# Nanobody variants against 30S ribosomal protein S6

The target is 30S ribosomal protein S6 from Kallipyga.

Target sequence: MNQYEMVVILRADVEEEDRKKVLNRLIDAIDETGKVLDLDEWGNRKLAYPIDFKKDGYYVVLTYEAEPETVQEVERRARILDNILRYLTVKKEA

Starting nanobody (both chains are numbered sequentially): QVQLQESGGGLVQAGGSLRLSCAASGSVSGINGMGWYRQAPGKQREFVAISNSGDDYYAGSVKGRFTISRDNAKNTVYLQMNSLEPEDTAVYYCNVKVGYVHYWGQGTQVTVSA

Computed backbone of the complex, before any changes:
Amino acid sequence: MNQYEMVVILRADVEEEDRKKVLNRLIDAIDETGKVLDLDEWGNRKLAYPIDFKKDGYYVVLTYEAEPETVQEVERRARILDNILRYLTVKKEA
Amino acid sequence: QVQLQESGGGLVQAGGSLRLSCAASGSVSGINGMGWYRQAPGKQREFVAISNSGDDYYAGSVKGRFTISRDNAKNTVYLQMNSLEPEDTAVYYCNVKVGYVHYWGQGTQVTVSA
Repeated sequence: MNQYEMVVILRADVEEEDRKKVLNRLIDAIDETGKVLDLDEWGNRKLAYPIDFKKDGYYVVLTYEAEPETVQEVERRARILDNILRYLTVKKEA
Repeated sequence: QVQLQESGGGLVQAGGSLRLSCAASGSVSGINGMGWYRQAPGKQREFVAISNSGDDYYAGSVKGRFTISRDNAKNTVYLQMNSLEPEDTAVYYCNVKVGYVHYWGQGTQVTVSA
């Protein structure tokens, strides 16, 4: 397994309950064959440029261990979730 | 600036329960997140549970067995651990977030015997 860091930017205007659902769907995908190492909610921050007319996003950083196919599934879920504006996954070097 | 005092660890038989506590003191104004992590020998520290302003998140391996709770008046976070299994054996660390700064406890040992 490799270690990954995923930055997820959600719509800032999403209710806490809906944000919880989004994050749990990503955690569930990871937990099927991998392990979440850290979940760090940075909260609302200004975007470098507007996305969908929004100037703010809700930033979360997920750190996890997974096989490459699990990373693909996590990103597939992130791509289809309406409340996610942007995501980026980086493989961490040992 | 923030001091964390963990308690409640120990040795317990499989199927048993423990309750961990972590009290924060010092510059505790503006705590916006409290949580628990654990590290078994030879493994990476892993997420167990986090409680942020009304939202609780759990690692899949502990869902339904562990419950995180907070007493905001005392700046204290708890972890109720039920149906403990030998795989839960680890040092459990409290984490407290004030602004963007994370504070970590010294850890408390939890050992679950078969």

All structures and outcomes here are computed rather than measured, with each effect judged by comparing predicted interfaces.

## 1. Lys97Glu

In the binder's CDR3, Lys97 forms a salt bridge with target Asp40 and a hydrogen bond to the backbone of target Glu41. What happens when its charge is reversed?

The modelled interface deteriorates sharply, and the starting sequence remains the working design. The variant cannot be placed reliably on the target. Glutamate probably turns an attraction to Asp40 into repulsion, and it cannot donate the hydrogen bond.

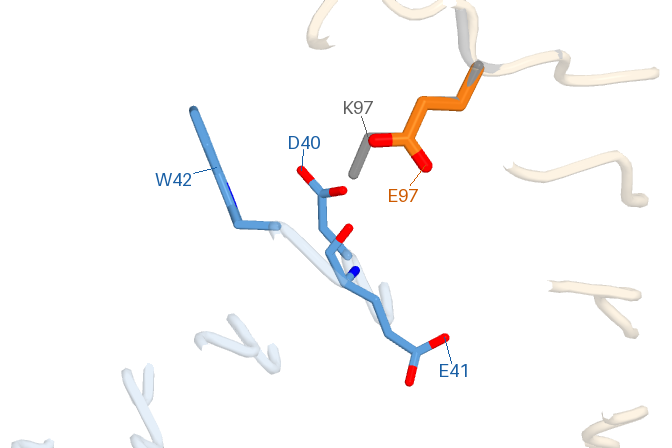
Lys97Glu is overlaid on the earlier design's pose near target Asp40, Glu41 and Trp42, with the old side chain gray, the new one orange and target residues blue. Here and below, any dashes link polar atoms that lie close in one sampled model; the description keeps to bonds found in a majority of the models.

## 2. Ile50Tyr

Binder Ile50, in CDR2, rests against target Leu39. How does tyrosine compare?

Predicted binding is essentially unchanged, and isoleucine stays. Tyr50 keeps the Leu39 contact and also reaches target Glu41, while a like-charge approach between binder Lys43 and target Lys35 disappears. The position seems to have room for a ring without gaining from it.

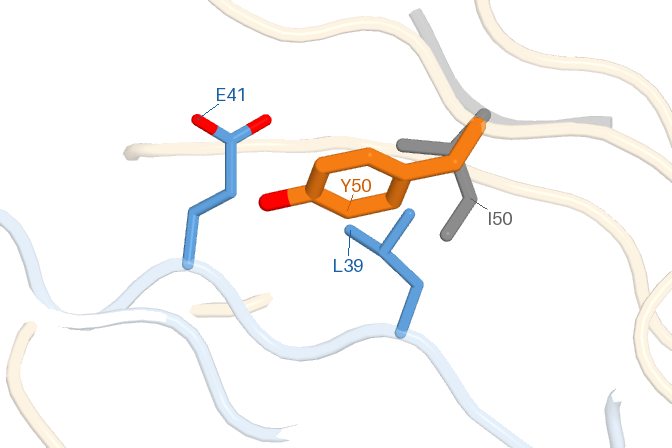
Ile50Tyr is shown with target Leu39 and Glu41.

## 3. Tyr57Asn

The binder's CDR2 Tyr57 lies against target helix residues Lys20, Leu23 and Ile27, and both touches and hydrogen-bonds to strand residue Glu41. What does asparagine do here?

The swap is expected to hurt badly and is dropped. No dependable pose emerges. Asparagine can form hydrogen bonds, but it likely lacks the reach and broad nonpolar face needed to span helix and strand.

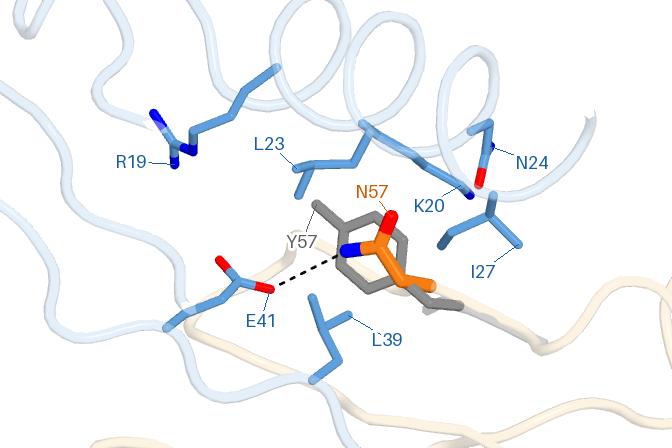
Tyr57Asn is shown with target Lys20, Leu23, Ile27 and Glu41.

## 4. Asp55Trp

Binder Asp55, in CDR2, makes a salt bridge with target Arg19 but also presses against the like-charged target Glu16. What follows from a large, neutral ring?

Predicted binding is reduced, so the working design stands. The binder's placement becomes uncertain. Tryptophan removes both the attraction and the repulsion, and its bulk may be hard to fit beside the helix.

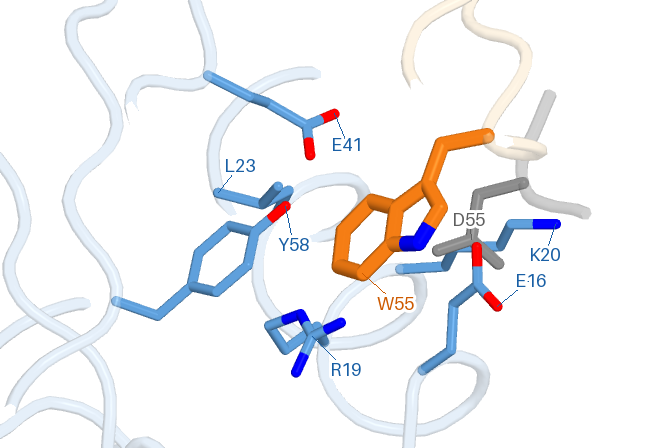
Asp55Trp is shown with target Glu16, Arg19 and Lys20.

## 5. Ser53Tyr + Tyr58Val

In the binder's CDR2, Ser53 only grazes target Glu16, and Tyr58 only brushes target Ile27. What is the effect of enlarging one and shrinking the other?

The modelled interface deteriorates, and neither swap is kept. There is no trustworthy pose, and such faint original contacts do not explain the loss. Either swap might disturb the shape of the loop.

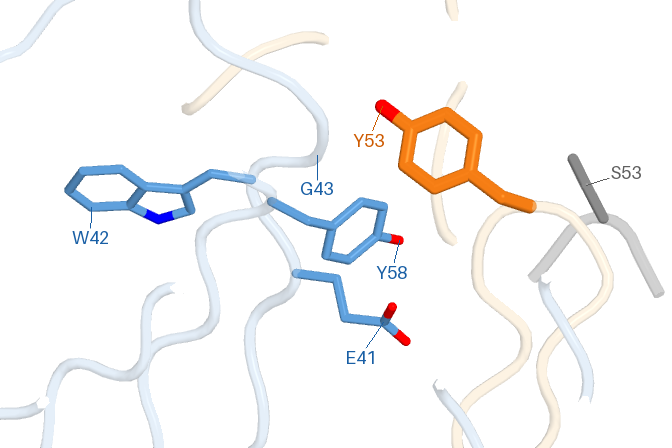
Ser53Tyr is shown with target Glu41, Trp42 and Gly43.

## 6. Asn52Tyr + Ser53Tyr

Binder Asn52 hydrogen-bonds to target Glu41, while its neighbour Ser53 makes only glancing contact with target Glu16. How do two tyrosines fare in this part of CDR2?

Predicted binding is greatly reduced, and the pair is discarded. The model finds no convincing arrangement. Adjacent rings could crowd the loop and break the bond to Glu41. Both variants containing Tyr53 lose ground, but neither tests it alone.

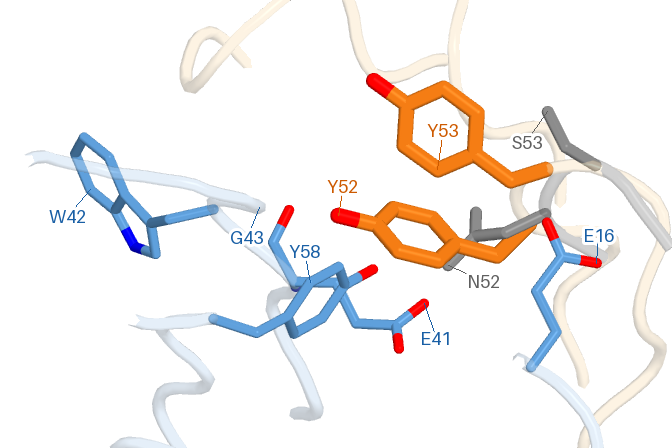
Asn52Tyr + Ser53Tyr is overlaid on the earlier design's pose near target Glu16, Glu41 and Trp42.

## 7. Asn32Arg

Asn32, in the binder's CDR1, has no consistent contact with the target. What changes with arginine?

The modelled interface improves, and this variant becomes the working design. Arg32 forms a salt bridge with target Asp40, hydrogen-bonds to the backbone of Glu41 and lies against Trp42.

Binder Lys97 gives up those first two interactions and instead pairs with target Asp38, while still leaning on Asp40. The gain probably arises because each aspartate on this strand now has its own positive partner, with the Trp42 contact added.

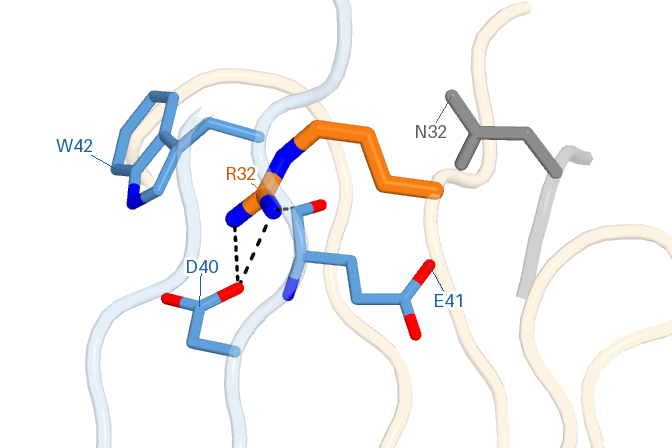
Asn32Arg is shown with target Asp40, Glu41 and Trp42.

## 8. Asp55Trp + Gly99Ile

Binder Asp55 now pairs with target Arg19, touches Lys20 and sits near the acidic Glu16 and Glu41. Binder Gly99, in CDR3, just skims target Trp42. What do larger hydrophobic residues do at both sites?

Together they are expected to hurt, and the working design is retained. Trp55 contacts target Glu16, Glu17 and Lys20, while Ile99 still hardly meets Trp42. The Arg19 salt bridge is gone, as is a contact between binder Gln44 and target Leu37. Tryptophan may suit this charged surface poorly, as variant 4 suggests, although Ile99 could contribute.

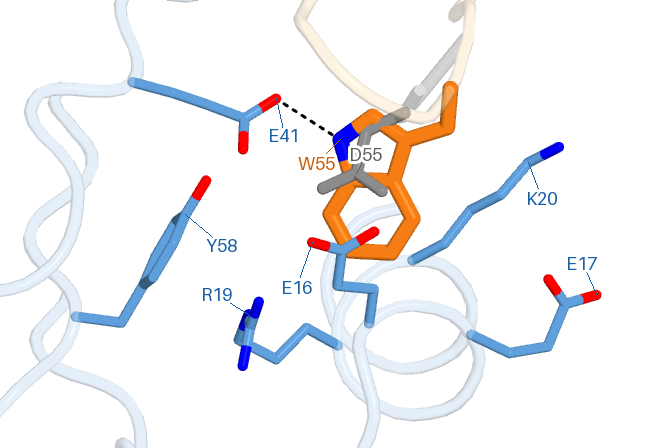
Asp55Trp is shown with target Glu16, Glu17, Arg19 and Lys20.

## 9. Lys97Arg + Tyr100Trp

In the binder's CDR3, Lys97 pairs with target Asp38 and touches Asp40, while Tyr100 rests on target Trp42. What comes of two conservative swaps?

Predicted binding is reduced, and both are set aside. Arg97 bridges to both aspartates and hydrogen-bonds to the backbone of target Leu39. Trp100, however, holds no lasting contact, and binder Gln44 leaves target Leu37. The lost packing may outweigh the new polar bonds, but the two swaps cannot be judged separately.

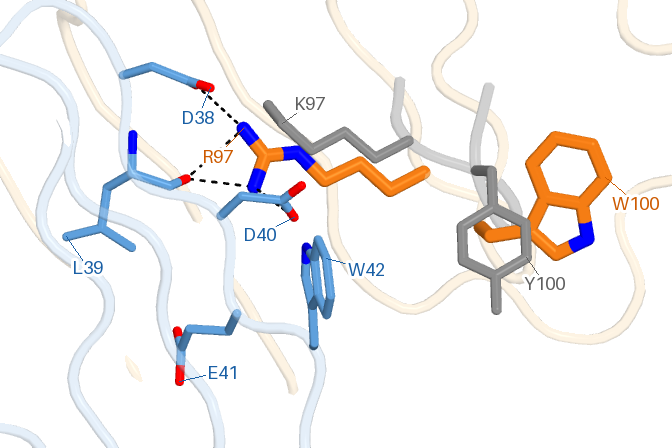
Lys97Arg + Tyr100Trp is shown with target Asp38, Leu39, Asp40 and Trp42.

## 10. Lys97Phe

Binder Lys97 has its salt bridge to target Asp38 and its contact with Asp40. How does an uncharged aromatic residue compare?

The modelled interface deteriorates severely, so lysine remains. No pose is predicted with confidence. Phenylalanine would put a nonpolar ring beside two carboxylates without balancing their charge. Together with variant 1, this suggests that position 97 needs a positive side chain.

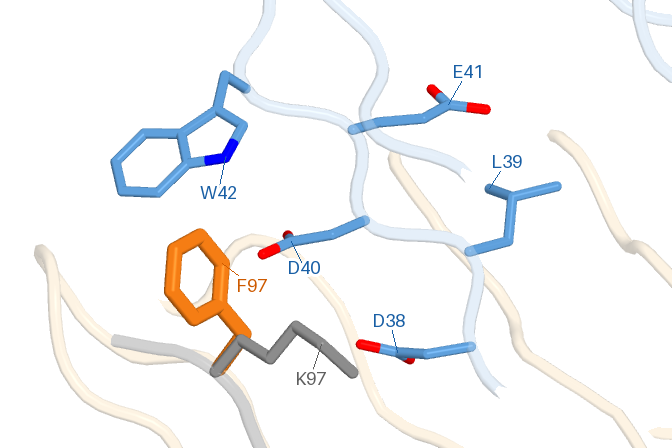
Lys97Phe is overlaid on the earlier design's pose near target Asp38 and Asp40.

## 11. Ala59Arg

Binder Ala59, at the end of CDR2, is only just in contact with Asp31 on the target's helix. What does a positive charge do here?

This swap is expected to hurt and is not adopted. Arg59 does form a salt bridge with Asp31, so the contacts leave the result unexplained. One possibility is that the pairing repays too little of the cost of immobilizing and partly dehydrating a long side chain.

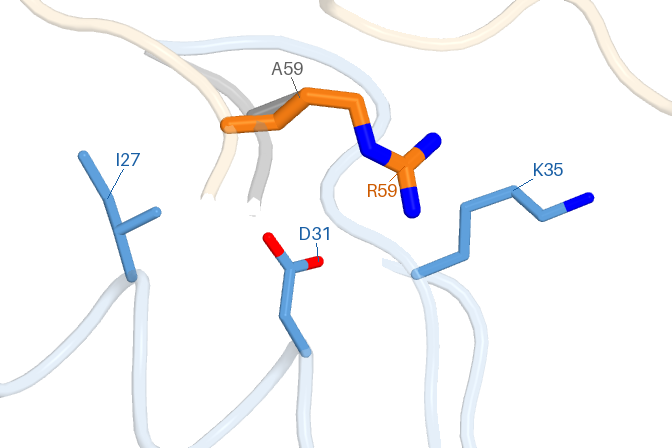
Ala59Arg is shown with target Ile27, Asp31 and Lys35.

## 12. Arg32Ser

Binder Arg32 engages target Asp40, the Glu41 backbone and Trp42. What happens with a small polar residue in its place?

Predicted binding is reduced, and arginine is kept. Ser32 makes no persistent contact, and binder Lys97 shifts its salt bridge from target Asp38 back to Asp40. Binder Tyr100 gains a hydrogen bond to target Arg45, but binder Gln44 and Asn52 lose their packing against target Leu37 and Glu41, respectively. Serine apparently leaves one positive charge to serve two aspartates again.

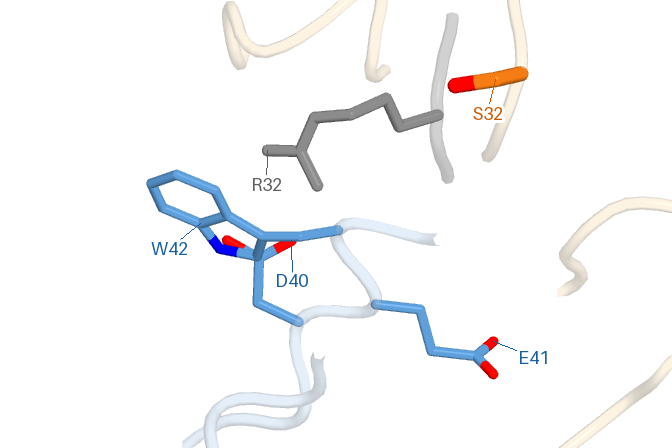
Arg32Ser is shown with target Asp40, Glu41 and Trp42.

## 13. Asn52Glu + Gly54Tyr

In the binder's CDR2, Asn52 sits against target Glu41, and Gly54 lightly brushes target Lys20. What results from an acid at the first site and a ring at the second?

The modelled interface deteriorates greatly, leaving the working design as it is. The complex has no well-defined pose. Glu52 could repel Glu41, and tyrosine could strain or crowd the loop, but their shares of the loss are unknown.

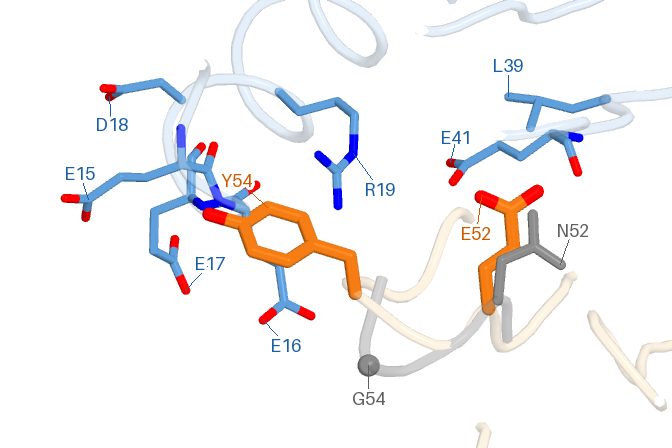
Asn52Glu + Gly54Tyr is overlaid on the earlier design's pose near target Glu16, Arg19 and Glu41.

## 14. Asp55Ala

Binder Asp55 still bridges to target Arg19 and touches Lys20, with target Glu16 and Glu41 close by. How does alanine fare?

Predicted binding is improved, and Ala55 joins Arg32 in the working design. Alanine nestles against Glu16 and hydrogen-bonds to it through its own backbone. Relief from two nearby negative charges seems worth more than the lost salt bridge. Tryptophan also removes the charge yet does worse than aspartate, so small size probably matters too.

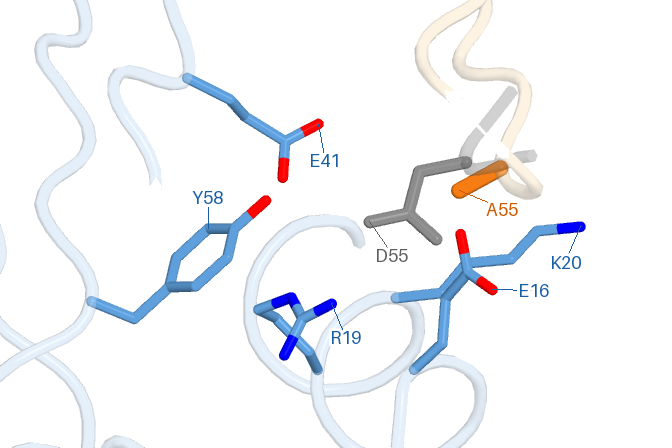
Asp55Ala is shown with target Glu16, Arg19, Lys20 and Glu41.

## 15. Tyr57Thr + Gly99Ala

Binder Tyr57 contacts target Lys20, Leu23, Ile27, Leu39 and Glu41, whereas binder Gly99 scarcely reaches target Trp42. What do threonine and alanine do at these sites?

The pair is expected to hurt considerably and is not carried forward. The model cannot settle on a pose. Losing the tyrosine ring is the likelier cause, since shortening this residue alone is also very damaging in variant 3. A contribution from Ala99 cannot be excluded.

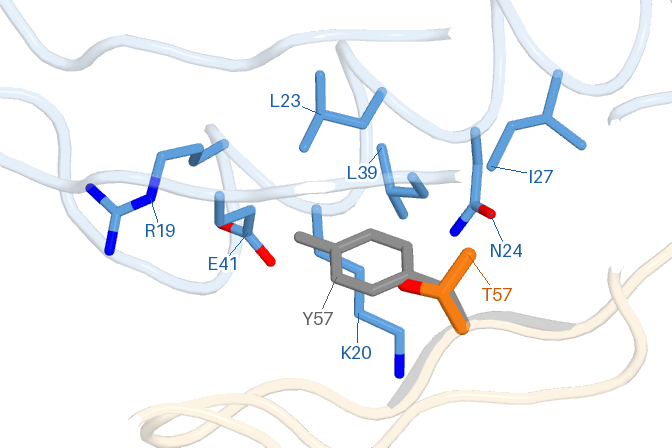
Tyr57Thr is overlaid on the earlier design's pose near target Lys20, Leu23, Ile27, Leu39 and Glu41.

## 16. Asn52Thr + Gly54Ser

Binder Asn52 now touches and hydrogen-bonds to target Glu41, and the backbone of binder Gly54 bonds to target Glu16. What is the effect of two small hydroxyl side chains?

The modelled interface improves, and both swaps enter the working design. Thr52 preserves the interactions with Glu41, while Ser54 adds another hydrogen bond to it and rests against Glu16. Binder Tyr57 regains its own bond to Glu41, and binder Ala55 trades its Glu16 contacts for packing against target Lys20. Surrounding the Glu41 carboxylate with compact, neutral donors plausibly explains the gain, though neither swap can be credited alone.

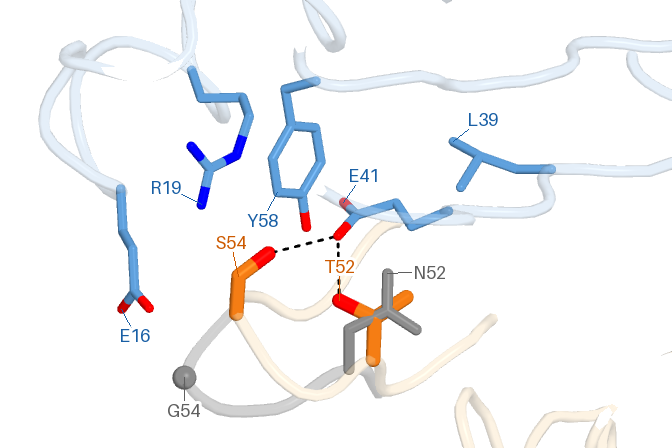
Asn52Thr + Gly54Ser is shown with target Glu16, Arg19 and Glu41.

## 17. Arg32Val

Binder Arg32 retains its salt bridge to target Asp40, its bond to the Glu41 backbone and its contact with Trp42. How does a short, branched hydrophobic residue compare?

Predicted binding is sharply reduced, so Arg32 stays. Val32 has no regular target partner. Binder Lys97 picks up Asp40 and the Glu41 backbone, and binder Phe47 gains a backbone bond to target Leu37. Meanwhile, binder Ser54 loses its bond to Glu41, and binder Tyr57 and Gln44 lose contact with target Ile27 and Leu37, respectively. Like asparagine and serine, valine seems to lack the length and charge this site favors.

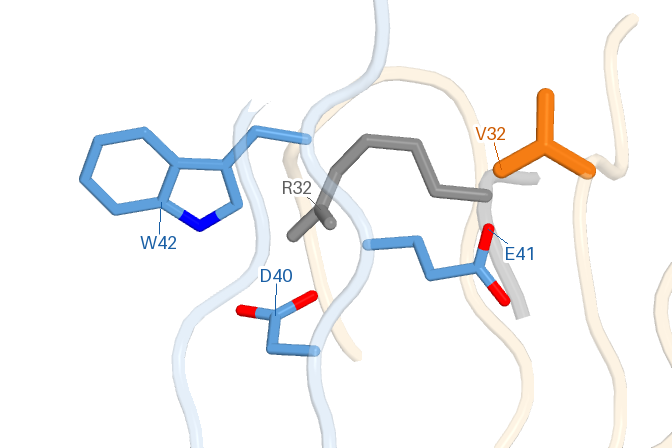
Arg32Val is shown with target Asp40, Glu41 and Trp42.

## What this target wants from a binder

The best design is variant 16, which carries Asn32Arg + Asn52Thr + Gly54Ser + Asp55Ala. Its interface is modelled with confidence, and predicted binding is greatly improved over the start.

Final sequence: QVQLQESGGGLVQAGGSLRLSCAASGSVSGIRGMGWYRQAPGKQREFVAISTSSADYYAGSVKGRFTISRDNAKNTVYLQMNSLEPEDTAVYYCNVKVGYVHYWGQGTQVTVSA

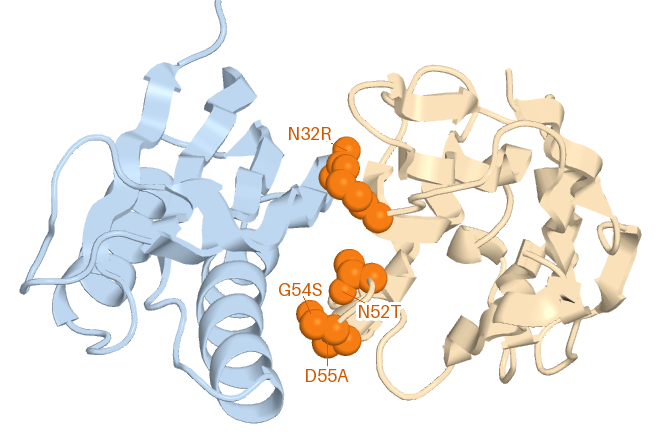
The final complex shows the target in pale blue, the binder in pale orange and the side chains that differ from the start as orange spheres.

The predictions favor two positive side chains along the target's acidic strand: binder Arg32 for Asp40 and Lys97 for Asp38. They also favor a large aromatic residue at binder position 57, where tyrosine spans target Lys20, Leu23, Ile27 and Leu39 and bonds to Glu41. Nearby, small neutral residues do best, with Thr52 and Ser54 donating hydrogen bonds to target Glu41 and alanine at 55. Binder position 50 covers target Leu39 about equally well with isoleucine or tyrosine, and binder Tyr100 holds a contact with target Trp42 that tryptophan loses.

Other modelled contacts are never tested by a swap. Binder Tyr37 and His102 hydrogen-bond to target Asp38 and Asp40, and binder Phe47 pairs its backbone with target Val36. Binder Glu46 and Lys63 form salt bridges with target Lys35 and Asp28, respectively.

The predictions argue against short side chains at binder positions 32 and 57, an acid or nonpolar ring at 97, and aspartate or tryptophan at 55. Bulky residues at 52 to 54 are also disfavored, although they appear only in paired swaps. As Arg59 shows, an extra salt bridge is not by itself enough to improve predicted binding.